The target is an archaeal HIT domain-containing protein. The site of interest is a largely nonpolar surface, formed by a short helix near the amino terminus together with neighbouring loops and strands, and edged by acidic residues.

Target sequence: MSDDCVFCKIVKGEIPAEVFLANDEFIVILDANPKVEGHMLVIPKEHYDNFMDLPSGMYEKFLSTAKDAIEKLGVKDFNLIVNNGKDAGQVVGHLHLHILPRKDGDGFEIGA

Starting binder, a 92-residue minibinder: HKRRATEAEKRALVRMIAEHGGSTEVLIMLAELRGATPGDLEAVLSRLIELGEAELARPGLSRRSKANLRDALRNMRKFRAFFRRKREAAAR

The predicted pose of the binder on its target:
């Protein structure tokens, strides 16, 4: 748990975020800097630095939480992206999965 | 124990928002202010809002940069209201 982690502070209610849904292990929030309309983040409530640090029993819940968010959002076309590590574009050192709803002409390009 | 955001850092953040958009970097800056109270964070946001309003008023700003700043200002005002409520609740 890091005193200066923005996602940890959001989970604790110390920093504001628009929560879309939550369960015991994860929250889903609207991205404050959306790349596309409806851009959301699936974030574990516990601090894990990256994708490789998640306990093996939690990967199914991680993806099923994303699925629940997509169903609630009601979109058919989307990307799910984990930027793992600085060279892959991870800016916040707390694991998060991007949900990116897609539409023709939205202007977003996945890097590499 | 308190870490502060410098004036230069606040100005750089506002320029970055104009060019690239977003409010995530605002929240990251606030989270990194170790030891800050809700009132401290409210004051940082008030300064960022002031700088953002000044940047929005600059002549020659592109339509995209104006939209980026308007979106960020709306979010920063919501963030400030959140911290104001926390400060007021703590005073009760």
């Amino acid at each position: 748990m890091s005193d200066d982690c923005v996602f940890c502070k959001i989970v604790k209610g110390e920093i504001p975020a628009e929560v879309f849904l939550a369960n015991d292990e994860f929250i889903v929030i609207l991205d404050a800097n959306p790349k596309v309309e409806g851009h959301m983040l699936v974030i574990p409530k516990e601090h894990y630095d990256n994708f490789m640090d998640l306990p093996s029993g939690m990967y199914e819940k991680f993806l099923s939480t994303a699925k629940d968010a997509i169903e609630k959002l009601g979109v058919k076309d989307f990307n799910l992206i984990v930027n793992n590590g600085k060279d892959a574009g991870q800016v916040v050192g707390h694991l998060h999965l991007h949900i990116l709803p897609r539409k023709d002409g939205d202007g977003f390009e996945i890097g590499a | 124990h308190k870490r502060r955001a410098t004036e230069a850092e606040k100005r750089a953040l506002v320029r970055m928002i104009a060019e690239h958009g977003g409010s995530t970097e605002v929240l990251i800056m606030l989270a990194e202010l170790r030891g800050a109270t809700p009132g401290d964070l409210e004051a940082v946001l008030s300064r960022l809002i002031e700088l953002g309003e000044a940047e929005l008023a600059r002549p020659g700003l592109s339509r995209r940069s104006k939209a980026n700043l308007r979106d960020a200002l709306r979010n920063m005002r919501k963030f400030r209201a959140f911290f104001r409520r926390k400060r007021e609740a703590a005073a009760r």

All structures and outcomes here are computed, with each mutation's effect inferred from a predicted interface rather than measured. The binder initially meets the target through its second and fourth helices. Each mutant is built from, and compared with, the best design so far, called the parent.

## Positions 27 and 82

In silico, isoleucine in place of both Leu27 and Phe82 should sharply lower affinity. In the parent, Leu27 of helix 2 and Phe82 of helix 4 converge on the target's Ile15 and Pro16, with Phe82 also reaching Glu14. The mutant cannot be placed reliably on the target. Altered branching or the lost ring may spoil the fit, but the two effects cannot be separated.

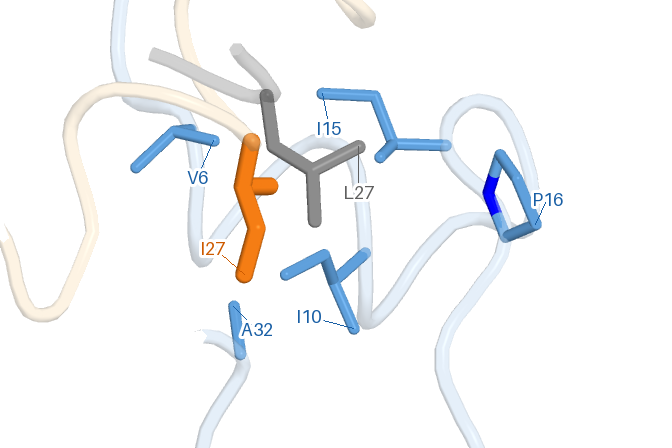
Isoleucine in place of Leu27 near target Ile15 and Pro16, with the old side chain gray, the new one orange and the target blue. Throughout, dashed lines are the polar contacts of just the one model drawn; the text counts only contacts that most of the models share.

## Positions 27 and 86

According to the prediction, the mutant with tyrosine in place of Leu27 and asparagine in place of Lys86 binds far worse than the parent. No dependable complex emerges. Tyrosine may crowd the target's Ile15 and Pro16, while asparagine may be too short to keep the lysine's hydrogen bond to the backbone of target Gly13.

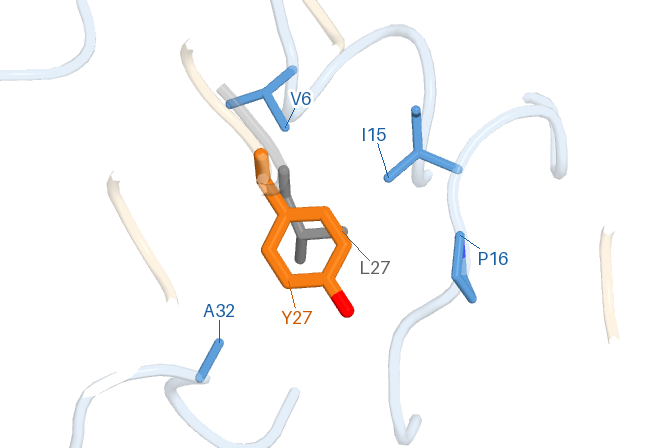
Tyrosine in place of Leu27, overlaid on the parent's pose, near target Ile15 and Pro16.

## Position 31

Methionine in place of Ala31 is predicted to be highly unfavorable for binding. This helix 2 alanine rests against the target's Val6 and makes a backbone hydrogen bond with its Lys9. The mutant's placement is uncertain, suggesting that so close an approach leaves no room for a long side chain.

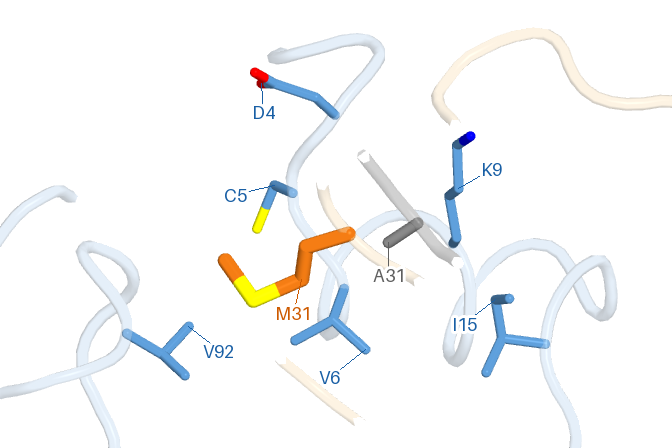
Methionine in place of Ala31, overlaid on the parent's pose, near target Val6 and Lys9.

## Positions 82 and 83

When it comes to tyrosine in place of both Phe82 and Phe83, modelled binding gets much worse. The parent's two rings cover the target's Ile15 and Pro16, whereas the mutant finds no convincing position. Burying a hydroxyl without a partner could be costly, though either tyrosine might be responsible.

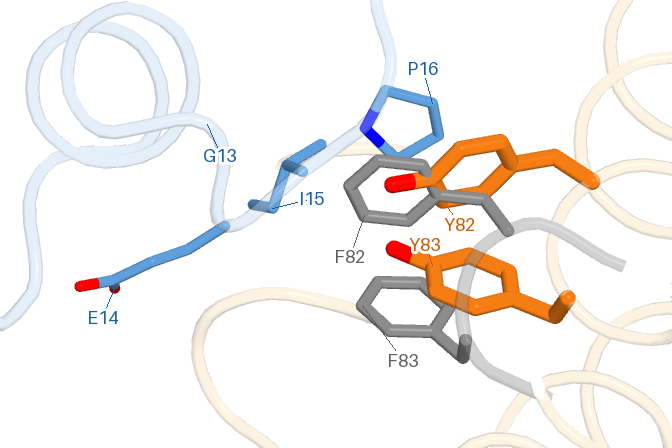
Tyrosines in place of Phe82 and Phe83 beside target Glu14, Ile15 and Pro16.

## Positions 20 and 23

In silico, tyrosine in place of both His20 and Ser23 should lower affinity. His20, in helix 1, only grazes the target's Asn33, while Ser23, in helix 2, lies against its Ala32. The mutant's binding mode is unresolved, perhaps because one or both rings are too bulky for this edge of the site.

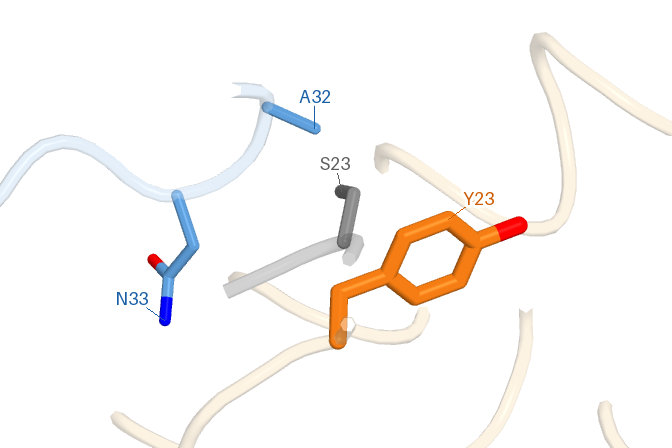
Tyrosine in place of Ser23 near target Ala32 and Asn33.

## Position 10

According to the prediction, the mutant with leucine in place of Lys10 binds about as well as the parent. Neither side chain at this helix 1 position makes lasting contact with the target, which probably explains why losing the charge matters little. The mutation is not kept.

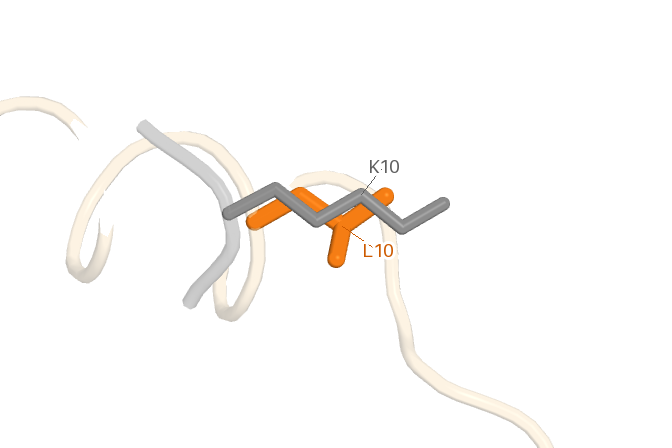
Leucine in place of Lys10, with no target residue close enough to draw.

## Position 28

Valine in place of Ile28 is expected to be strongly unfavorable for binding. The helix 2 isoleucine touches both Val6 and Val92 of the target. Valine is just one carbon smaller, yet the complex becomes uncertain, suggesting that the full reach of isoleucine is needed to span the pair.

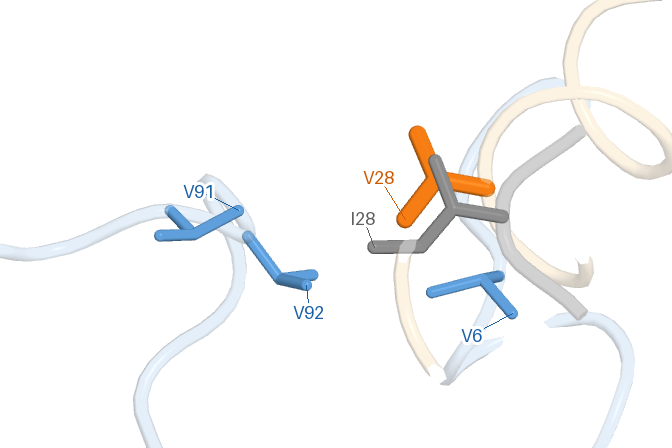
Valine in place of Ile28 near target Val6, Val91 and Val92.

## Positions 28 and 31

As for methionine in place of Ile28 with tyrosine in place of Ala31, computed binding gets far worse. Both original residues meet the target's Val6, and the mutant has no trustworthy placement. Crowding at position 31 could suffice, so little can be concluded about methionine at 28.

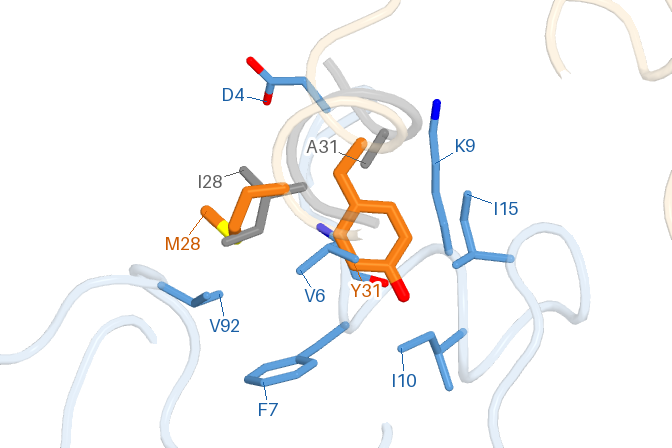
Methionine and tyrosine in place of Ile28 and Ala31, overlaid on the parent's pose, near target Val6, Lys9 and Val92.

## Positions 29 and 79

In silico, phenylalanine in place of Met29 with tryptophan in place of Phe79 should raise affinity. Position 29, in helix 2, has no persistent target contact before or after. In helix 4, Trp79 lies against the target's Pro16 as Phe79 did, and its broader ring may cover the proline better.

The contacts do not readily explain the gain, however: the binder's Ser23, Leu27 and Phe82 lose touch with target Ala32, Pro16 and Glu14, respectively. Neither mutation can be credited alone, and both pass into the new parent.

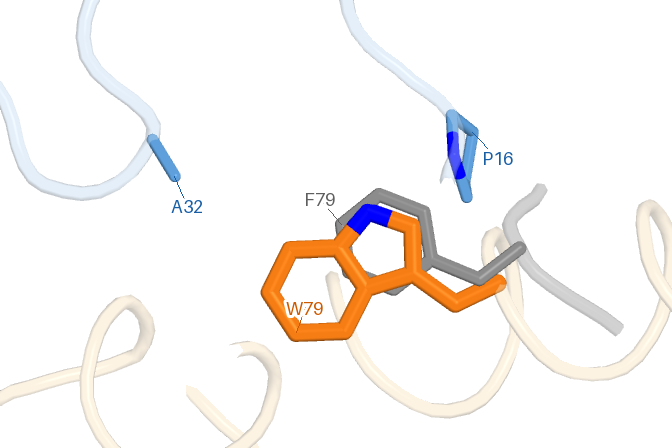
Tryptophan in place of Phe79 near target Pro16 and Ala32.

## Position 82

According to the prediction, the mutant with tryptophan in place of Phe82 binds better than the parent. It keeps the contacts with the target's Ile15 and Pro16 and recovers the one with Glu14. The larger ring system plausibly covers more of this loop, and the mutation is carried forward.

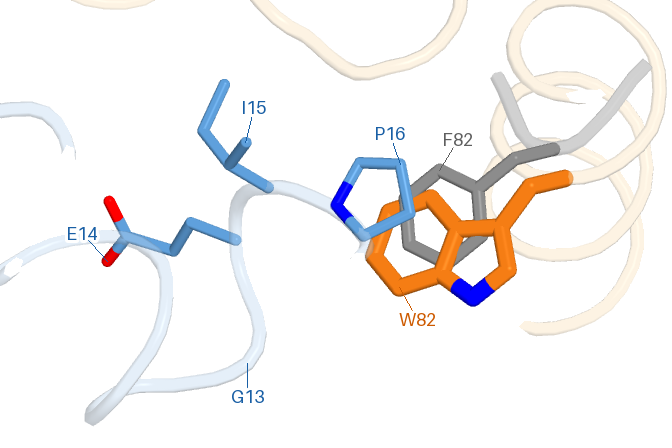
Tryptophan in place of Phe82 beside target Glu14, Ile15 and Pro16.

## Position 27

Methionine in place of Leu27 is predicted to be very unfavorable for binding. Leucine contacts the target's Ile15, but methionine turns to Val6 instead, and the binder's Ile28 loses its own contact with that valine. The flexible chain appears to abandon one partner and displace a neighbour from another, so nonpolar character alone seems insufficient.

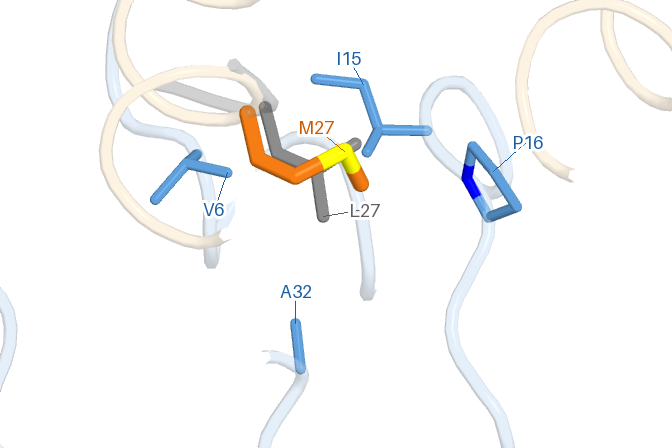
Methionine in place of Leu27 near target Val6 and Ile15.

## Positions 27 and 83

With lysine in place of Leu27 and tryptophan in place of Phe83, modelled binding gets much worse. The mutant cannot be positioned with assurance. Lysine would bring a charge against the target's nonpolar Ile15, and tryptophan may overfill the space Phe83 occupies by Ile15 and Pro16; either could account for the loss.

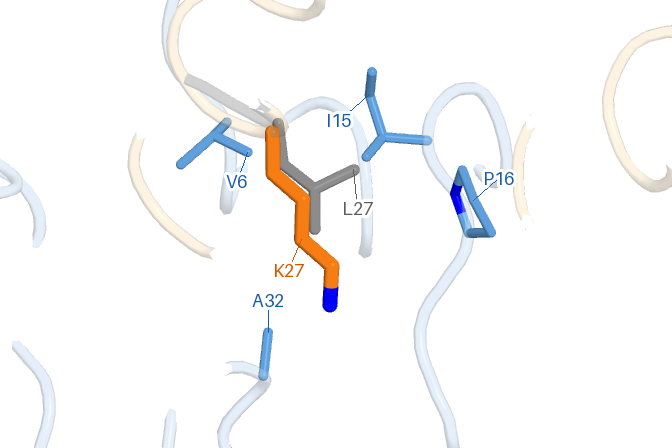
Lysine in place of Leu27, overlaid on the parent's pose, near target Val6, Ile15 and Pro16.

## Positions 31 and 33

In silico, valine in place of Ala31 with aspartate in place of Leu33 should greatly lower affinity. Leu33, in a binder loop, only brushes the target's Lys9, and no reliable complex forms to support a salt bridge from the aspartate. Valine may hold helix 2 away from target Val6, though its effect is not isolated.

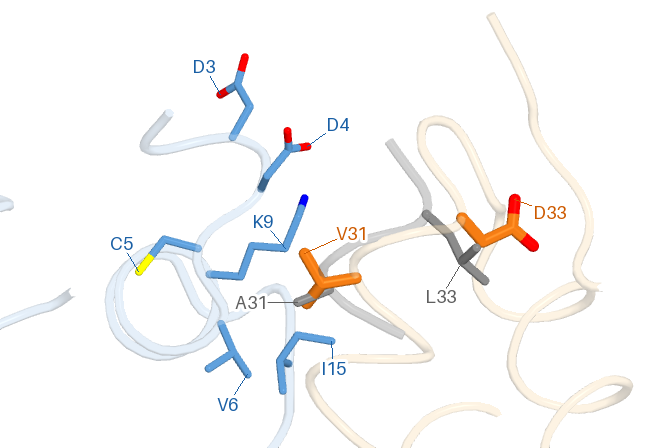
Valine and aspartate in place of Ala31 and Leu33 near target Asp4, Val6 and Lys9.

## Positions 30 and 31

According to the prediction, the mutant with valine in place of both Leu30 and Ala31 binds far worse than the parent. Leu30 has only a marginal contact with the target's Ile15, and the mutant's placement is again doubtful. Suspicion falls on the shared Val31, although two adjacent valines might also destabilize helix 2.

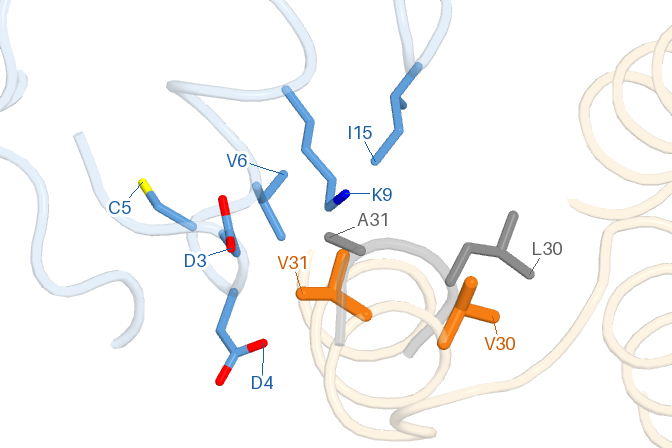
Valines in place of Leu30 and Ala31 near target Val6, Lys9 and Ile15.

## Position 24

Tryptophan in place of Thr24 is predicted to be favorable for binding. The helix 2 threonine merely skims the target's Asp31, Ala32 and Asn33. Tryptophan reaches target Val6, Phe7, Ile10, Ile29, Asp31, Ala32 and Leu41, and forms a hydrogen bond with Asp31. It appears to fill a hydrophobic pocket while offering its ring NH to a polar partner at the rim. This mutant becomes the parent.

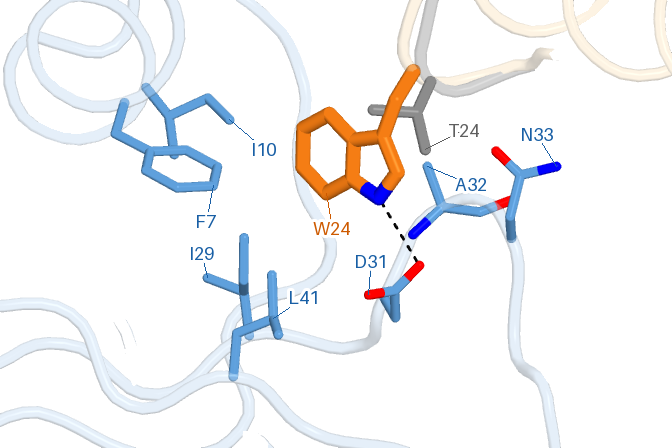
Tryptophan in place of Thr24 among target Phe7, Ile10, Ile29, Asp31, Ala32 and Leu41.

## Position 31 revisited

Turning to glutamate in place of Ala31, computed binding gets far worse. Glutamate might in principle pair with the target's Lys9, but no well-defined complex results. As with methionine, tyrosine and valine, added bulk beside target Val6 is the simplest reading, perhaps compounded here by the nearby target Asp4.

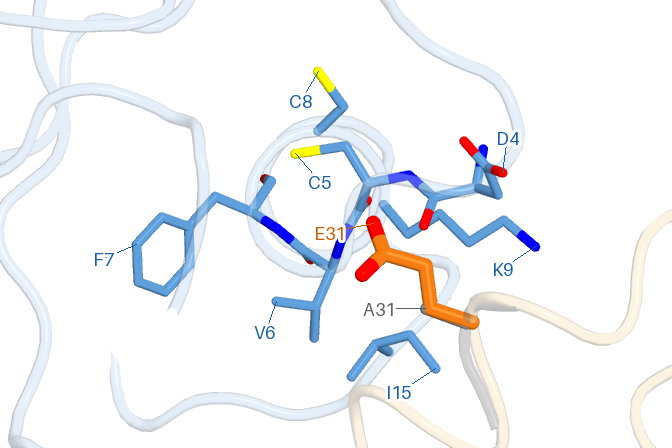
Glutamate in place of Ala31, overlaid on the parent's pose, near target Asp4, Val6 and Lys9.

## The resulting design

The best design overall carries Trp24, Phe29, Trp79 and Trp82, and is predicted to bind far better than the starting binder, with a confidently modelled interface.

Final sequence: HKRRATEAEKRALVRMIAEHGGSWEVLIFLAELRGATPGDLEAVLSRLIELGEAELARPGLSRRSKANLRDALRNMRKWRAWFRRKREAAAR

In this complex, the binder's Ser23 and Trp79 both touch target Ala32, and its loop residue Arg34 forms salt bridges with target Asp3 and Asp4. These contacts cannot be assigned to any single mutation.

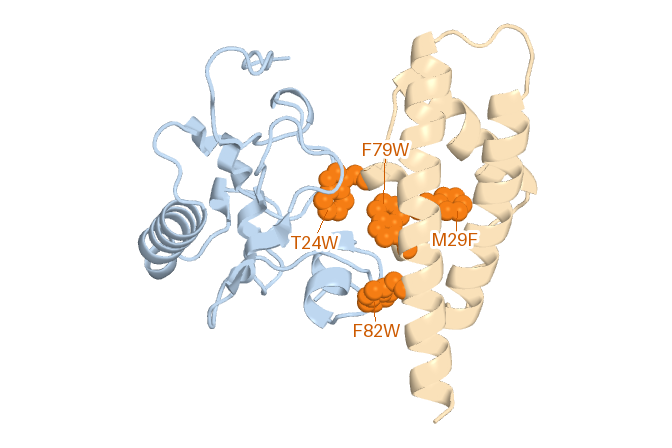
The final complex, with the target pale blue, the binder pale orange and side chains that differ from the start as orange spheres.

## What the target asks of a binder

The predictions favor large aromatic side chains where the target has room for them: tryptophan at binder position 24, in the pocket beside target Asp31, and at 82, over target Glu14 to Pro16. Trp79 adds cover for that proline, although it is tested only alongside Phe29.

The rest of helix 2 seems to need an exact fit, with leucine at 27 against target Ile15, isoleucine at 28 between target Val6 and Val92, and a small alanine at 31. Ser23, Phe83 and Lys86 are reasonable to retain, though they are varied only in double mutants, and Arg34 suits the acidic edge. The predictions argue against enlarging position 31, shortening position 28, or exchanging Leu27 even for another nonpolar residue.